# Designing a nanobody against 4a-hydroxytetrahydrobiopterin dehydratase

The target is 4a-hydroxytetrahydrobiopterin dehydratase from Hymenobacter.

Target sequence: MWLEQDNALTRSFRFKDFQTAFSFMTDVAEEAEYQEHHPWWSNEYNVVTFRLRTHDSGNSITAKDHQLAAAIDKLAEMYKATSA

Starting nanobody, numbered sequentially along the chain: EVQLVESGGGVVQPGGSLRLSCAASGFTVSSNTMYWYRQAAGIERELIASILSKGVTYYVDSVKGRFTISRDNSENTMYLQMNSLRAEDTGLYYCAKRNYIDGPLADLKDSFFYWGQGTLVTVSS

Predicted complex (target, then binder):
């Protein structure tokens, strides 16, 4: 579930291992390039954390953030993520 | 027009092998991220393997070490080599390609991918 924190959509995912987390991140990177909208994110071992907002709109949450979040959720489900 | 046609399914004994093919048209397999899914009776389709556009592969634990995804640019075809088959591998196998649609993501459940028709794999003694 995405949370609104500090003008961003925030969510963390936990994967089985680092290789799975990295495969997920690589798949997300392809989606971000397609959508021309890139996340702030971090990865520590098997956990990936996102913060989504739109810089061009005064650092607010926009439809682009929701569109990327929906794709991230679908990809996370594909890679069997749990909430972190 | 994007089309995906799976083939190579059949009936096989436990411990046996099958090689599935996904013939593609309307795009180049080697420059696109592609997936294999399977669906057992009464269960949602599940991802079992992927090959990213740059060649990185991923396998779920239940098939890792037994299944190998590959592609052949000259035939524009993706493959799934399935070894050491088990009864729980029985199901309908689909290949899939990402569908990059501009616009609202509401109702994108089936539009997130282009799907083939599926090929049936039955593992029984």
């Amino acid at each position: 579930m995405w949370l609104e924190q500090d003008n961003a959509l925030t969510r963390s995912f936990r994967f089985k291992d680092f290789q799975t987390a990295f495969s997920f991140m690589t798949d997300v990177a392809e989606e971000a390039e397609y959508q021309e909208h890139h996340p702030w994110w971090s990865n520590e071992y098997n956990v990936v954390t996102f913060r989504l907002r739109t810089h061009d709109s005064g650092n607010s949450i926009t439809a682009k953030d929701h569109q990327l979040a929906a794709a991230i959720d679908k990809l996370a489900e594909m890679y069997k993520a749990t909430s972190a | 027009e994007v089309q995906l046609v799976e083939s190579g399914g059949g009936v096989v004994q436990p411990g046996g092998s099958l090689r599935l093919s996904c013939a593609a048209s309307g795009f180049t397999v080697s420059s696109n991220t592609m997936y294999w899914y399977r669906q057992a009776a009464g269960i949602e389709r599940e991802l079992i393997a992927s090959i990213l556009s740059k060649g990185v592969t991923y396998y779920v634990d239940s098939v890792k070490g037994r299944f190998t995804i590959s592609r052949d640019n000259s035939e524009n075809t993706m493959y799934l080599q399935m070894n050491s088959l088990r009864a729980e591998d029985t199901g309908l196998y689909y290949c899939a390609k990402r569908n990059y649609i501009d616009g609202p993501l509401a109702d994108l459940k089936d539009s997130f991918f282009y799907w083939g028709q599926g090929t049936l794999v039955t593992v029984s003694s």

Every structure and binding outcome here comes from computation, and none has been measured in an experiment.

## 1. What does S53V do in CDR2?

Prediction: S53V makes predicted binding much weaker. The binder's S53 hydrogen bonds to target E30 through both its backbone and its side chain. Valine has no hydroxyl to offer, but the mutant cannot be placed reliably on the target, so the cause of the drop is uncertain. The starting sequence remains the working design.

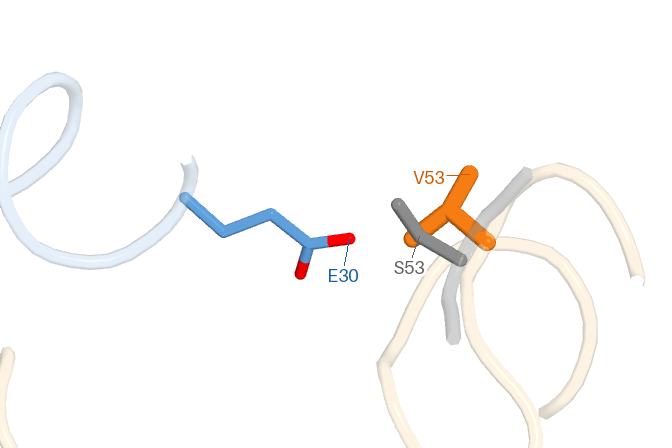
S53V is overlaid on the earlier pose near target E30, with the old side chain in gray, the new one in orange and the target in blue. Here and below, any dashes link polar atoms that lie close in one sampled model; the discussion ignores those that don't recur across predictions.

## 2. How does the CDR2 pair L52A/T57I fare?

Prediction: With L52A/T57I, predicted binding is stronger. L52 rests against target T26 and D27, whereas the smaller alanine only grazes T26 and E30. Position 57 brushes target S23 before and after.

Elsewhere, the binder's L47 gains contact with target Y79, and its R98 loses a salt bridge to target D27. Less bulk at 52 may let the nanobody settle differently, though neither substitution is tested alone. Both enter the working design.

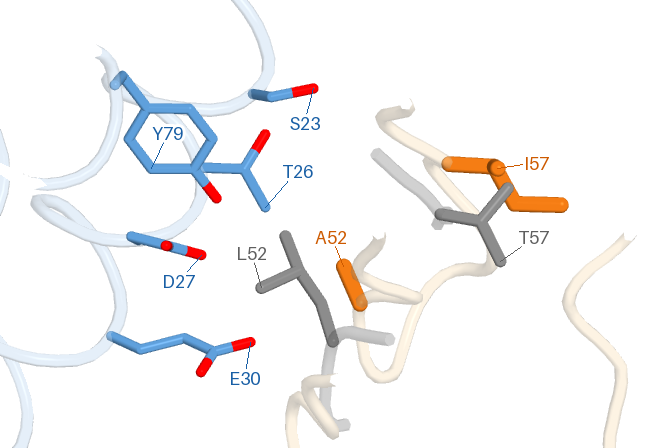
L52A/T57I is shown with target S23, T26, D27, E30 and Y79.

## 3. What happens in CDR3 with R98P/D102T?

Prediction: Predicted binding is weaker for R98P/D102T. Proline gives up R98's salt bridge to target E31 and finds no lasting contact. T102 trades the aspartate's hydrogen bonds to target Y34 for packing against Y34 and Q35. The lost polar links may outweigh a few new contacts elsewhere, and proline may also constrain the loop. Neither substitution is kept.

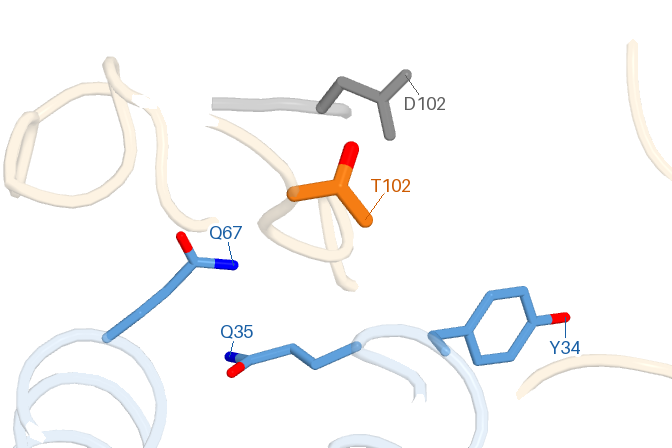
D102T appears beside target Y34, Q35 and Q67.

## 4. What comes of Y58V/L108D?

Prediction: Y58V/L108D leaves predicted binding far weaker. The binder's Y58 lies across target T20, S23 and Y79, and L108 sits against target A70. Valine has much less reach than tyrosine, and aspartate brings a charge to a nonpolar contact. Either could be responsible, but the mutant has no dependable modelled complex to inspect. The working design stands.

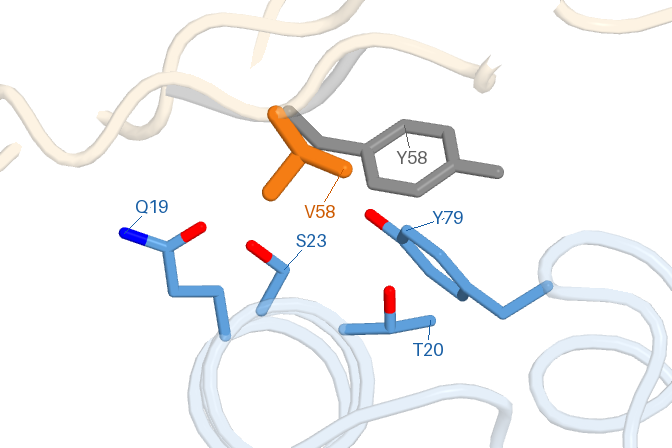
Y58V is overlaid on the earlier pose among target Q19, T20, S23 and Y79.

## 5. How does S53V/D102T/F113L compare?

Prediction: S53V/D102T/F113L gives stronger predicted binding. V53 replaces the serine's side-chain hydrogen bond to target E30 with packing and a backbone hydrogen bond. T102 leans on target Y34 instead of hydrogen bonding to it, and L113 lacks F113's contact with target M78.

Nearby, the binder's V56 meets target T26, R98 reaches target L75, and I101 gains a backbone hydrogen bond to target E31, while Y100 loses one to target Y34. S53V alone was very costly in the starting sequence, so its effect appears to depend on the residues around it. All three substitutions are carried forward.

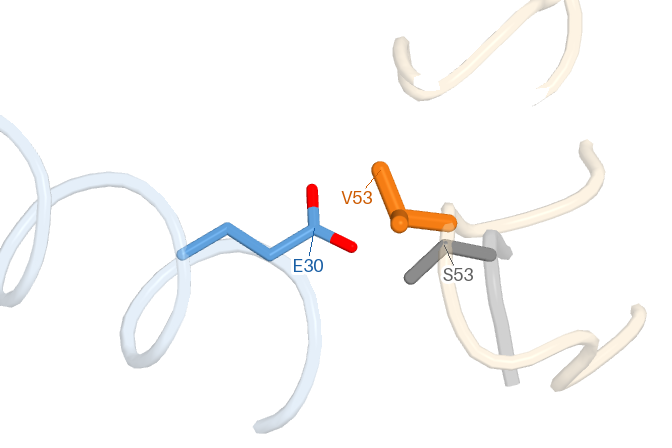
S53V is shown next to target E30.

## 6. What is the effect of R98L/Y100E/L108F?

Prediction: Binding is predicted to be weaker with R98L/Y100E/L108F. R98 now forms a salt bridge with target E30, hydrogen bonds to the backbone of target D27 and touches L75. Leucine only skims target E31 and L75. E100 keeps the tyrosine's contact with target Y34 but loses E30 and E31, plausibly because like charges repel. F108 meets target A70 just as leucine does. The mutant is set aside.

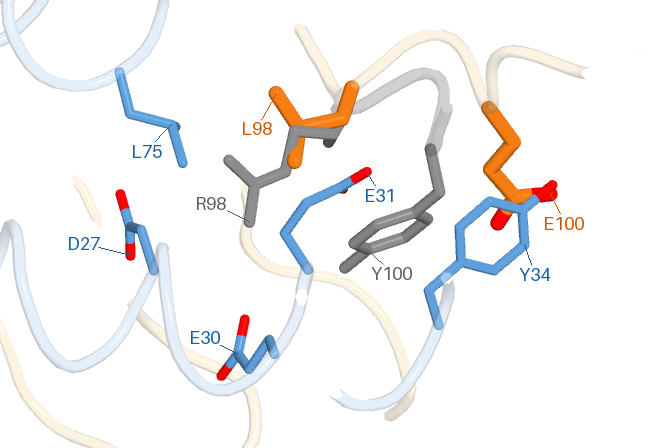
R98L and Y100E are drawn with target D27, E30, E31, Y34 and L75.

## 7. Where does R98L/I101Y/F112L lead?

Prediction: R98L/I101Y/F112L weakens predicted binding. Leucine at 98 again forfeits the arginine's polar contacts. I101 touches target E31, Q67 and A71, while tyrosine makes only a backbone hydrogen bond to Q67. F112 spans target A71, K74, L75 and M78, but the smaller leucine reaches just K74 and L75. With all three positions losing contact, no single one can be blamed, and none is adopted.

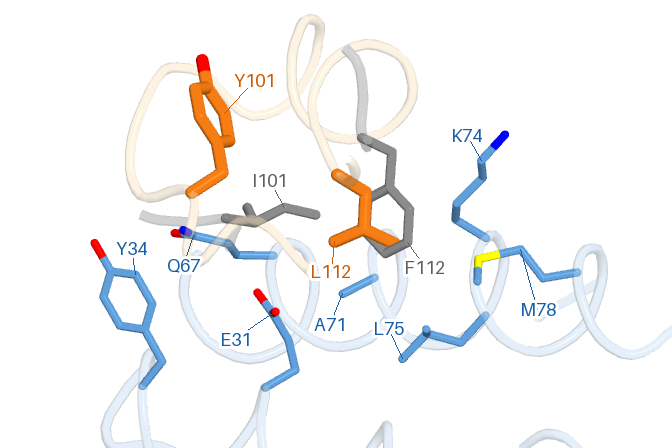
F112L and I101Y appear with target E31, Y34, Q67, A71, K74, L75 and M78.

## 8. What does R98K/F112D change?

Prediction: Predicted binding becomes much weaker with R98K/F112D. Lysine covers much of the arginine's role, forming salt bridges with target D27 and E30. D112, however, makes no lasting contact with the helical patch that F112 covers. Trading an aromatic ring for a short, charged side chain on this largely nonpolar surface seems the likelier cause. The working design is unchanged.

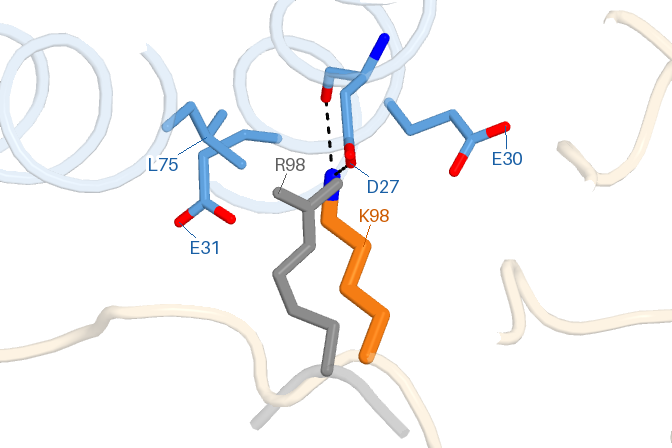
R98K is shown among target D27, E30, E31 and L75.

## 9. How does the interface respond to I57T/T102V/L105P?

Prediction: For I57T/T102V/L105P, predicted binding is weaker. Position 57 still only brushes target S23, V102 draws back from target Y34, and P105 keeps the leucine's contact with target Q67 but not H66. Losses extend to the binder's S50, which no longer hydrogen bonds to target Y79, and V56, which leaves target T26. That spread suggests a shift in the overall fit. These substitutions are dropped.

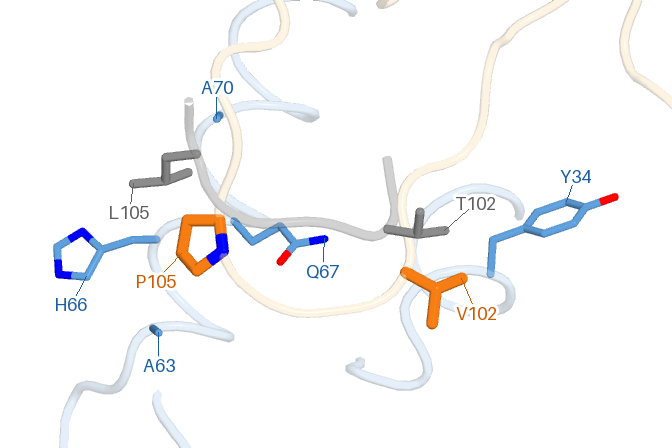
L105P and T102V are drawn near target Y34, A63, H66, Q67 and A70.

## 10. What follows from S50N/L105V?

Prediction: S50N/L105V results in weaker predicted binding. Asparagine preserves the serine's hydrogen bond to target Y79. Valine, shorter than leucine, holds on to target H66 but loses Q67. Reduced reach at 105 may matter, although so modest a change in contacts does not fully explain the result. The working design keeps S50 and L105.

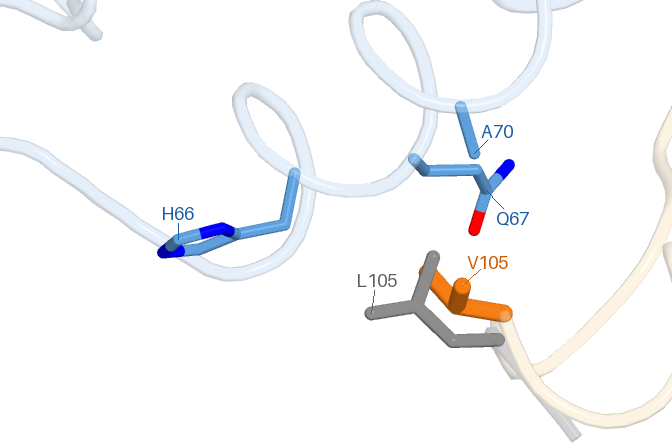
L105V appears beside target H66, Q67 and A70.

## 11. What does G103L/F112S do?

Prediction: Predicted binding is far weaker with G103L/F112S. Leucine at 103 grazes target Q67, much as glycine does. Serine at 112 abandons the ring's contacts with target A71, K74, L75 and M78. As with F112D, this suggests that the patch needs a large hydrophobic partner, though replacing glycine could also strain the loop. Neither substitution goes forward.

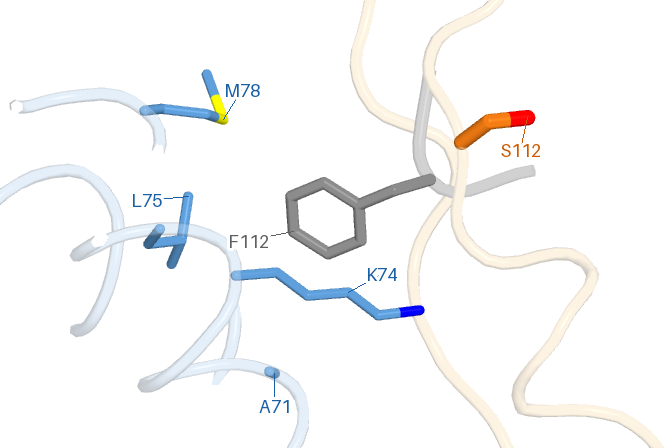
F112S is shown with target A71, K74, L75 and M78.

## 12. How does Y35R/S50W/V56Q fare?

Prediction: Y35R/S50W/V56Q has much weaker predicted binding. In the working design, Y35 hydrogen bonds to target D27 and rests on M78, S50 bonds to target Y79, and V56 lies against target F22 and T26. The mutant adds charge, bulk and polarity at these respective sites. Any of them might disturb the fit, but no trustworthy bound arrangement emerges to show which. The working design stays.

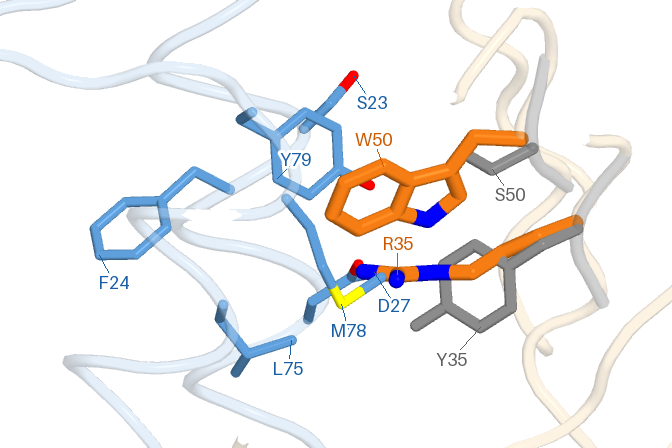
Y35R and S50W are overlaid on the earlier pose near target S23, F24, D27, L75, M78 and Y79.

## 13. What happens with Y35F/R98H/L105I?

Prediction: With Y35F/R98H/L105I, binding is predicted to be much weaker. Phenylalanine lacks the hydroxyl that Y35 offers target D27. Histidine is shorter than arginine and mostly neutral, so it is a less likely partner for target E30. Isoleucine changes the shape presented to target H66 and Q67. These remain possible explanations only, because the mutant's placement is uncertain. It is not retained.

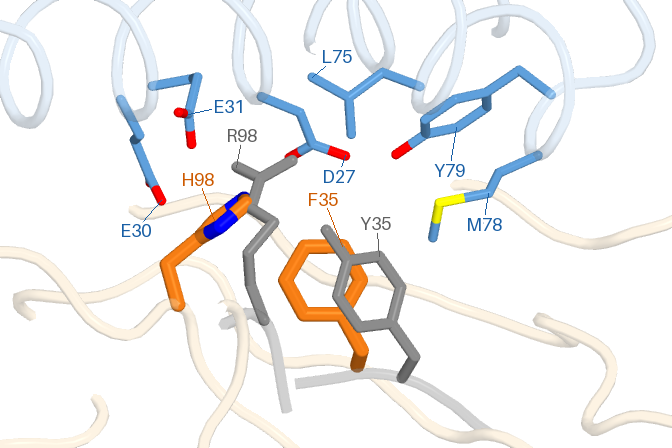
R98H and Y35F are drawn with target D27, E30, E31, L75, M78 and Y79.

## 14. What is the effect of V53S/R98F/N99Q?

Prediction: V53S/R98F/N99Q leaves predicted binding about the same. S53 regains its side-chain hydrogen bond to target E30, and position 99 stays out of regular contact.

F98 loses the arginine's polar links and instead lies on target A71, K74, L75 and M78, while the binder's F112 gives up all of these but K74. One ring appears to take over from the other, which may help explain the even result. The working design keeps V53, R98 and N99.

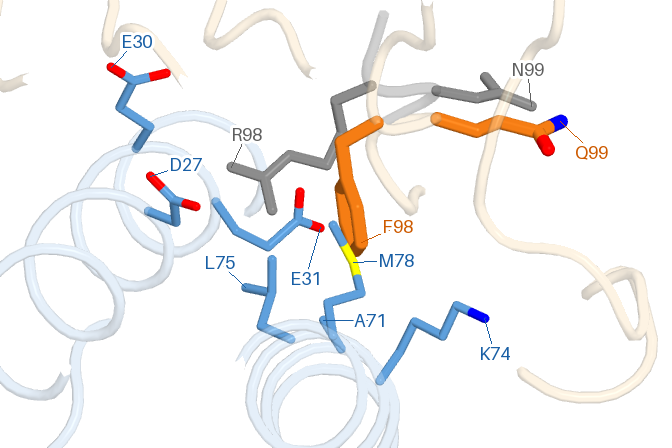
R98F and N99Q appear with target D27, E30, E31, A71, K74, L75 and M78.

## 15. How does Y35E/R98Y compare?

Prediction: Y35E/R98Y makes predicted binding far weaker. Glutamate would put a negative charge where Y35 bonds to target D27, while tyrosine at 98 removes the positive charge paired with target E30. A poor match to this acidic surface is a reasonable inference, but the modelled complex is too uncertain to confirm it. Both substitutions are discarded.

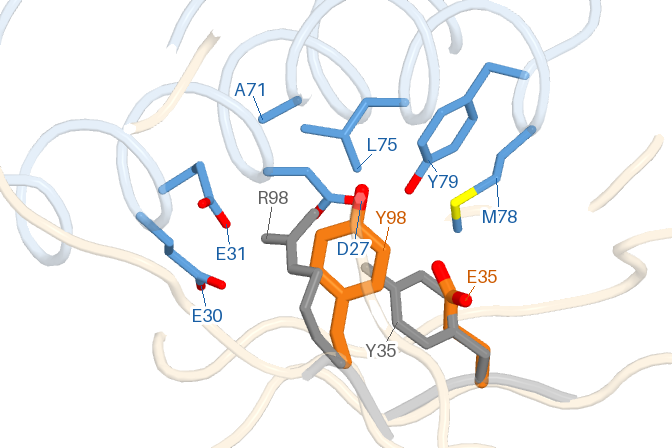
R98Y/Y35E is overlaid on the earlier pose among target D27, E30, E31, A71, L75, M78 and Y79.

## 16. What comes of A52N/I101N/F112L?

Prediction: Much weaker predicted binding follows from A52N/I101N/F112L. N52, like alanine, makes only glancing contact. N101 loses the isoleucine's hold on target E31, Q67 and A71 and merely brushes Y34. L112 again covers target K74 and L75 but misses A71 and M78. The combined loss of hydrophobic packing may account for the drop. The working design is unaltered.

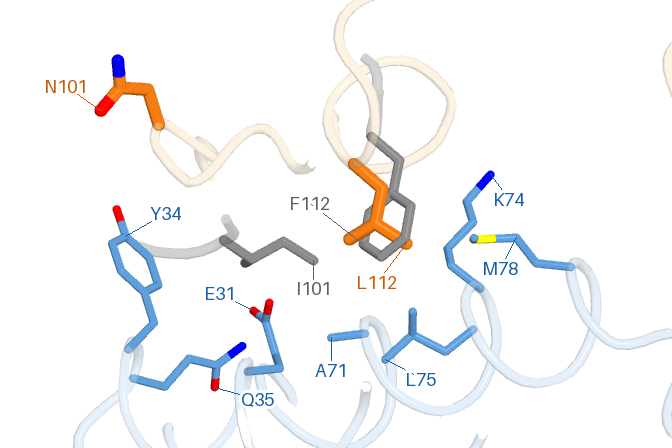
F112L and I101N are shown near target E31, Y34, Q35, A71, K74, L75 and M78.

## 17. Where does Y35W/I101L/T102Q lead?

Prediction: Predicted binding is essentially unchanged by Y35W/I101L/T102Q. Tryptophan keeps the tyrosine's packing against target M78 and hydrogen bonds to target Y79 in place of D27. L101 and Q102 both lose steady contact with the target. The larger ring may compensate, or those loop contacts may contribute little, and this mutant cannot distinguish the two. None of the substitutions is taken up.

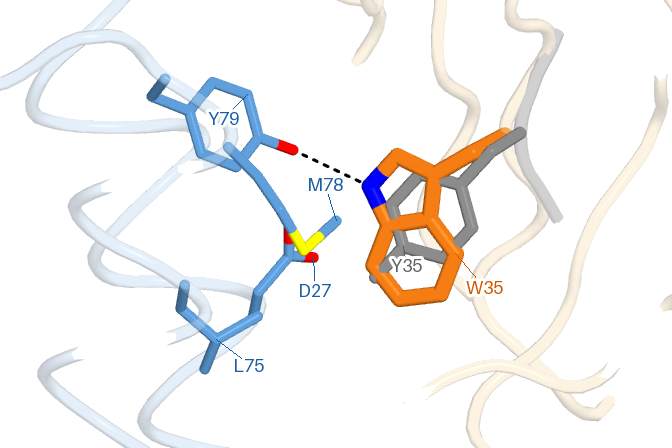
Y35W is drawn beside target D27, L75, M78 and Y79.

## 18. What does Y100R do in CDR3?

Prediction: Y100R makes predicted binding stronger. The tyrosine hydrogen bonds to target E30 and lies against E31 and Y34. Arginine forms a salt bridge with target E31, keeps the packing against Y34 and adds a backbone hydrogen bond to it.

Its positive tip and long side chain seem well suited to an acid beside an aromatic ring. The gain belongs to this substitution alone, and it comes even though the binder's I101 loses its backbone bond to target E31 and its contact with Q67. Y100R joins the working design.

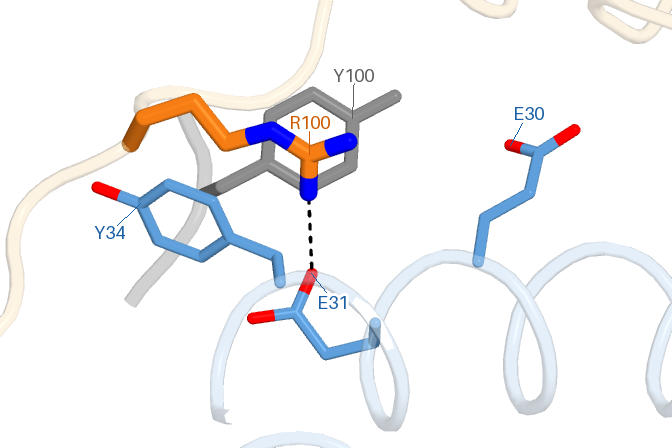
Y100R appears with target E30, E31 and Y34.

## What this target wants from a binder

The best design overall is L52A/S53V/T57I/Y100R/D102T/F113L. Its predicted binding is much stronger than that of the starting nanobody, and its interface is modelled with confidence.

Final sequence: EVQLVESGGGVVQPGGSLRLSCAASGFTVSSNTMYWYRQAAGIERELIASIAVKGVIYYVDSVKGRFTISRDNSENTMYLQMNSLRAEDTGLYYCAKRNRITGPLADLKDSFLYWGQGTLVTVSS

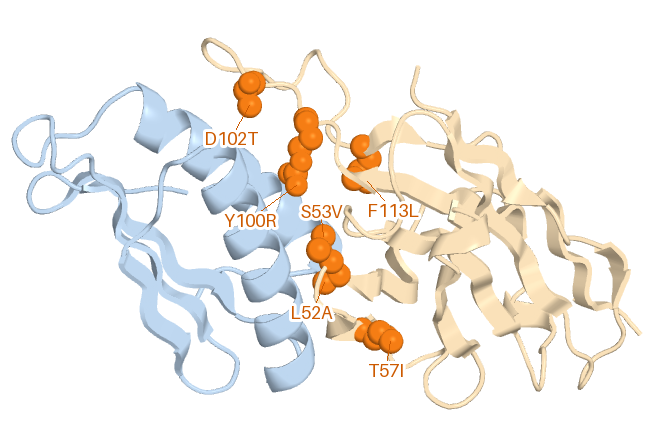
The whole final complex has the target in pale blue and the binder in pale orange, with side chains that differ from the start as orange spheres.

The predictions favor long, positively charged side chains facing the target's acidic helix. In the final design, R98 pairs with target E30 and E31, and R100 pairs with E31 while resting on Y34. The charge at 98 is not indispensable, since one mutant with phenylalanine there holds level.

They also favor an aromatic ring over target A71, K74, L75 and M78, supplied here by F112. At binder position 35, an aromatic side chain that can hydrogen bond, tyrosine or possibly tryptophan, suits the site beside target M78. The binder's L47, S50 and Y58 gather around target Y79, while V56 and L105 add nonpolar packing. In CDR2, a small A52 with V53 and I57 is favored as a combination, with no separate credit established for each.

The changes to avoid, judging mostly from mutants with several substitutions, are small or polar residues at 112, a charge at 35, an acid at 100, proline at 98 or 105, and loss of the ring at 58. Finally, the predictions favor judging each substitution in context: S53V sharply weakens predicted binding on its own, yet it is part of the best design.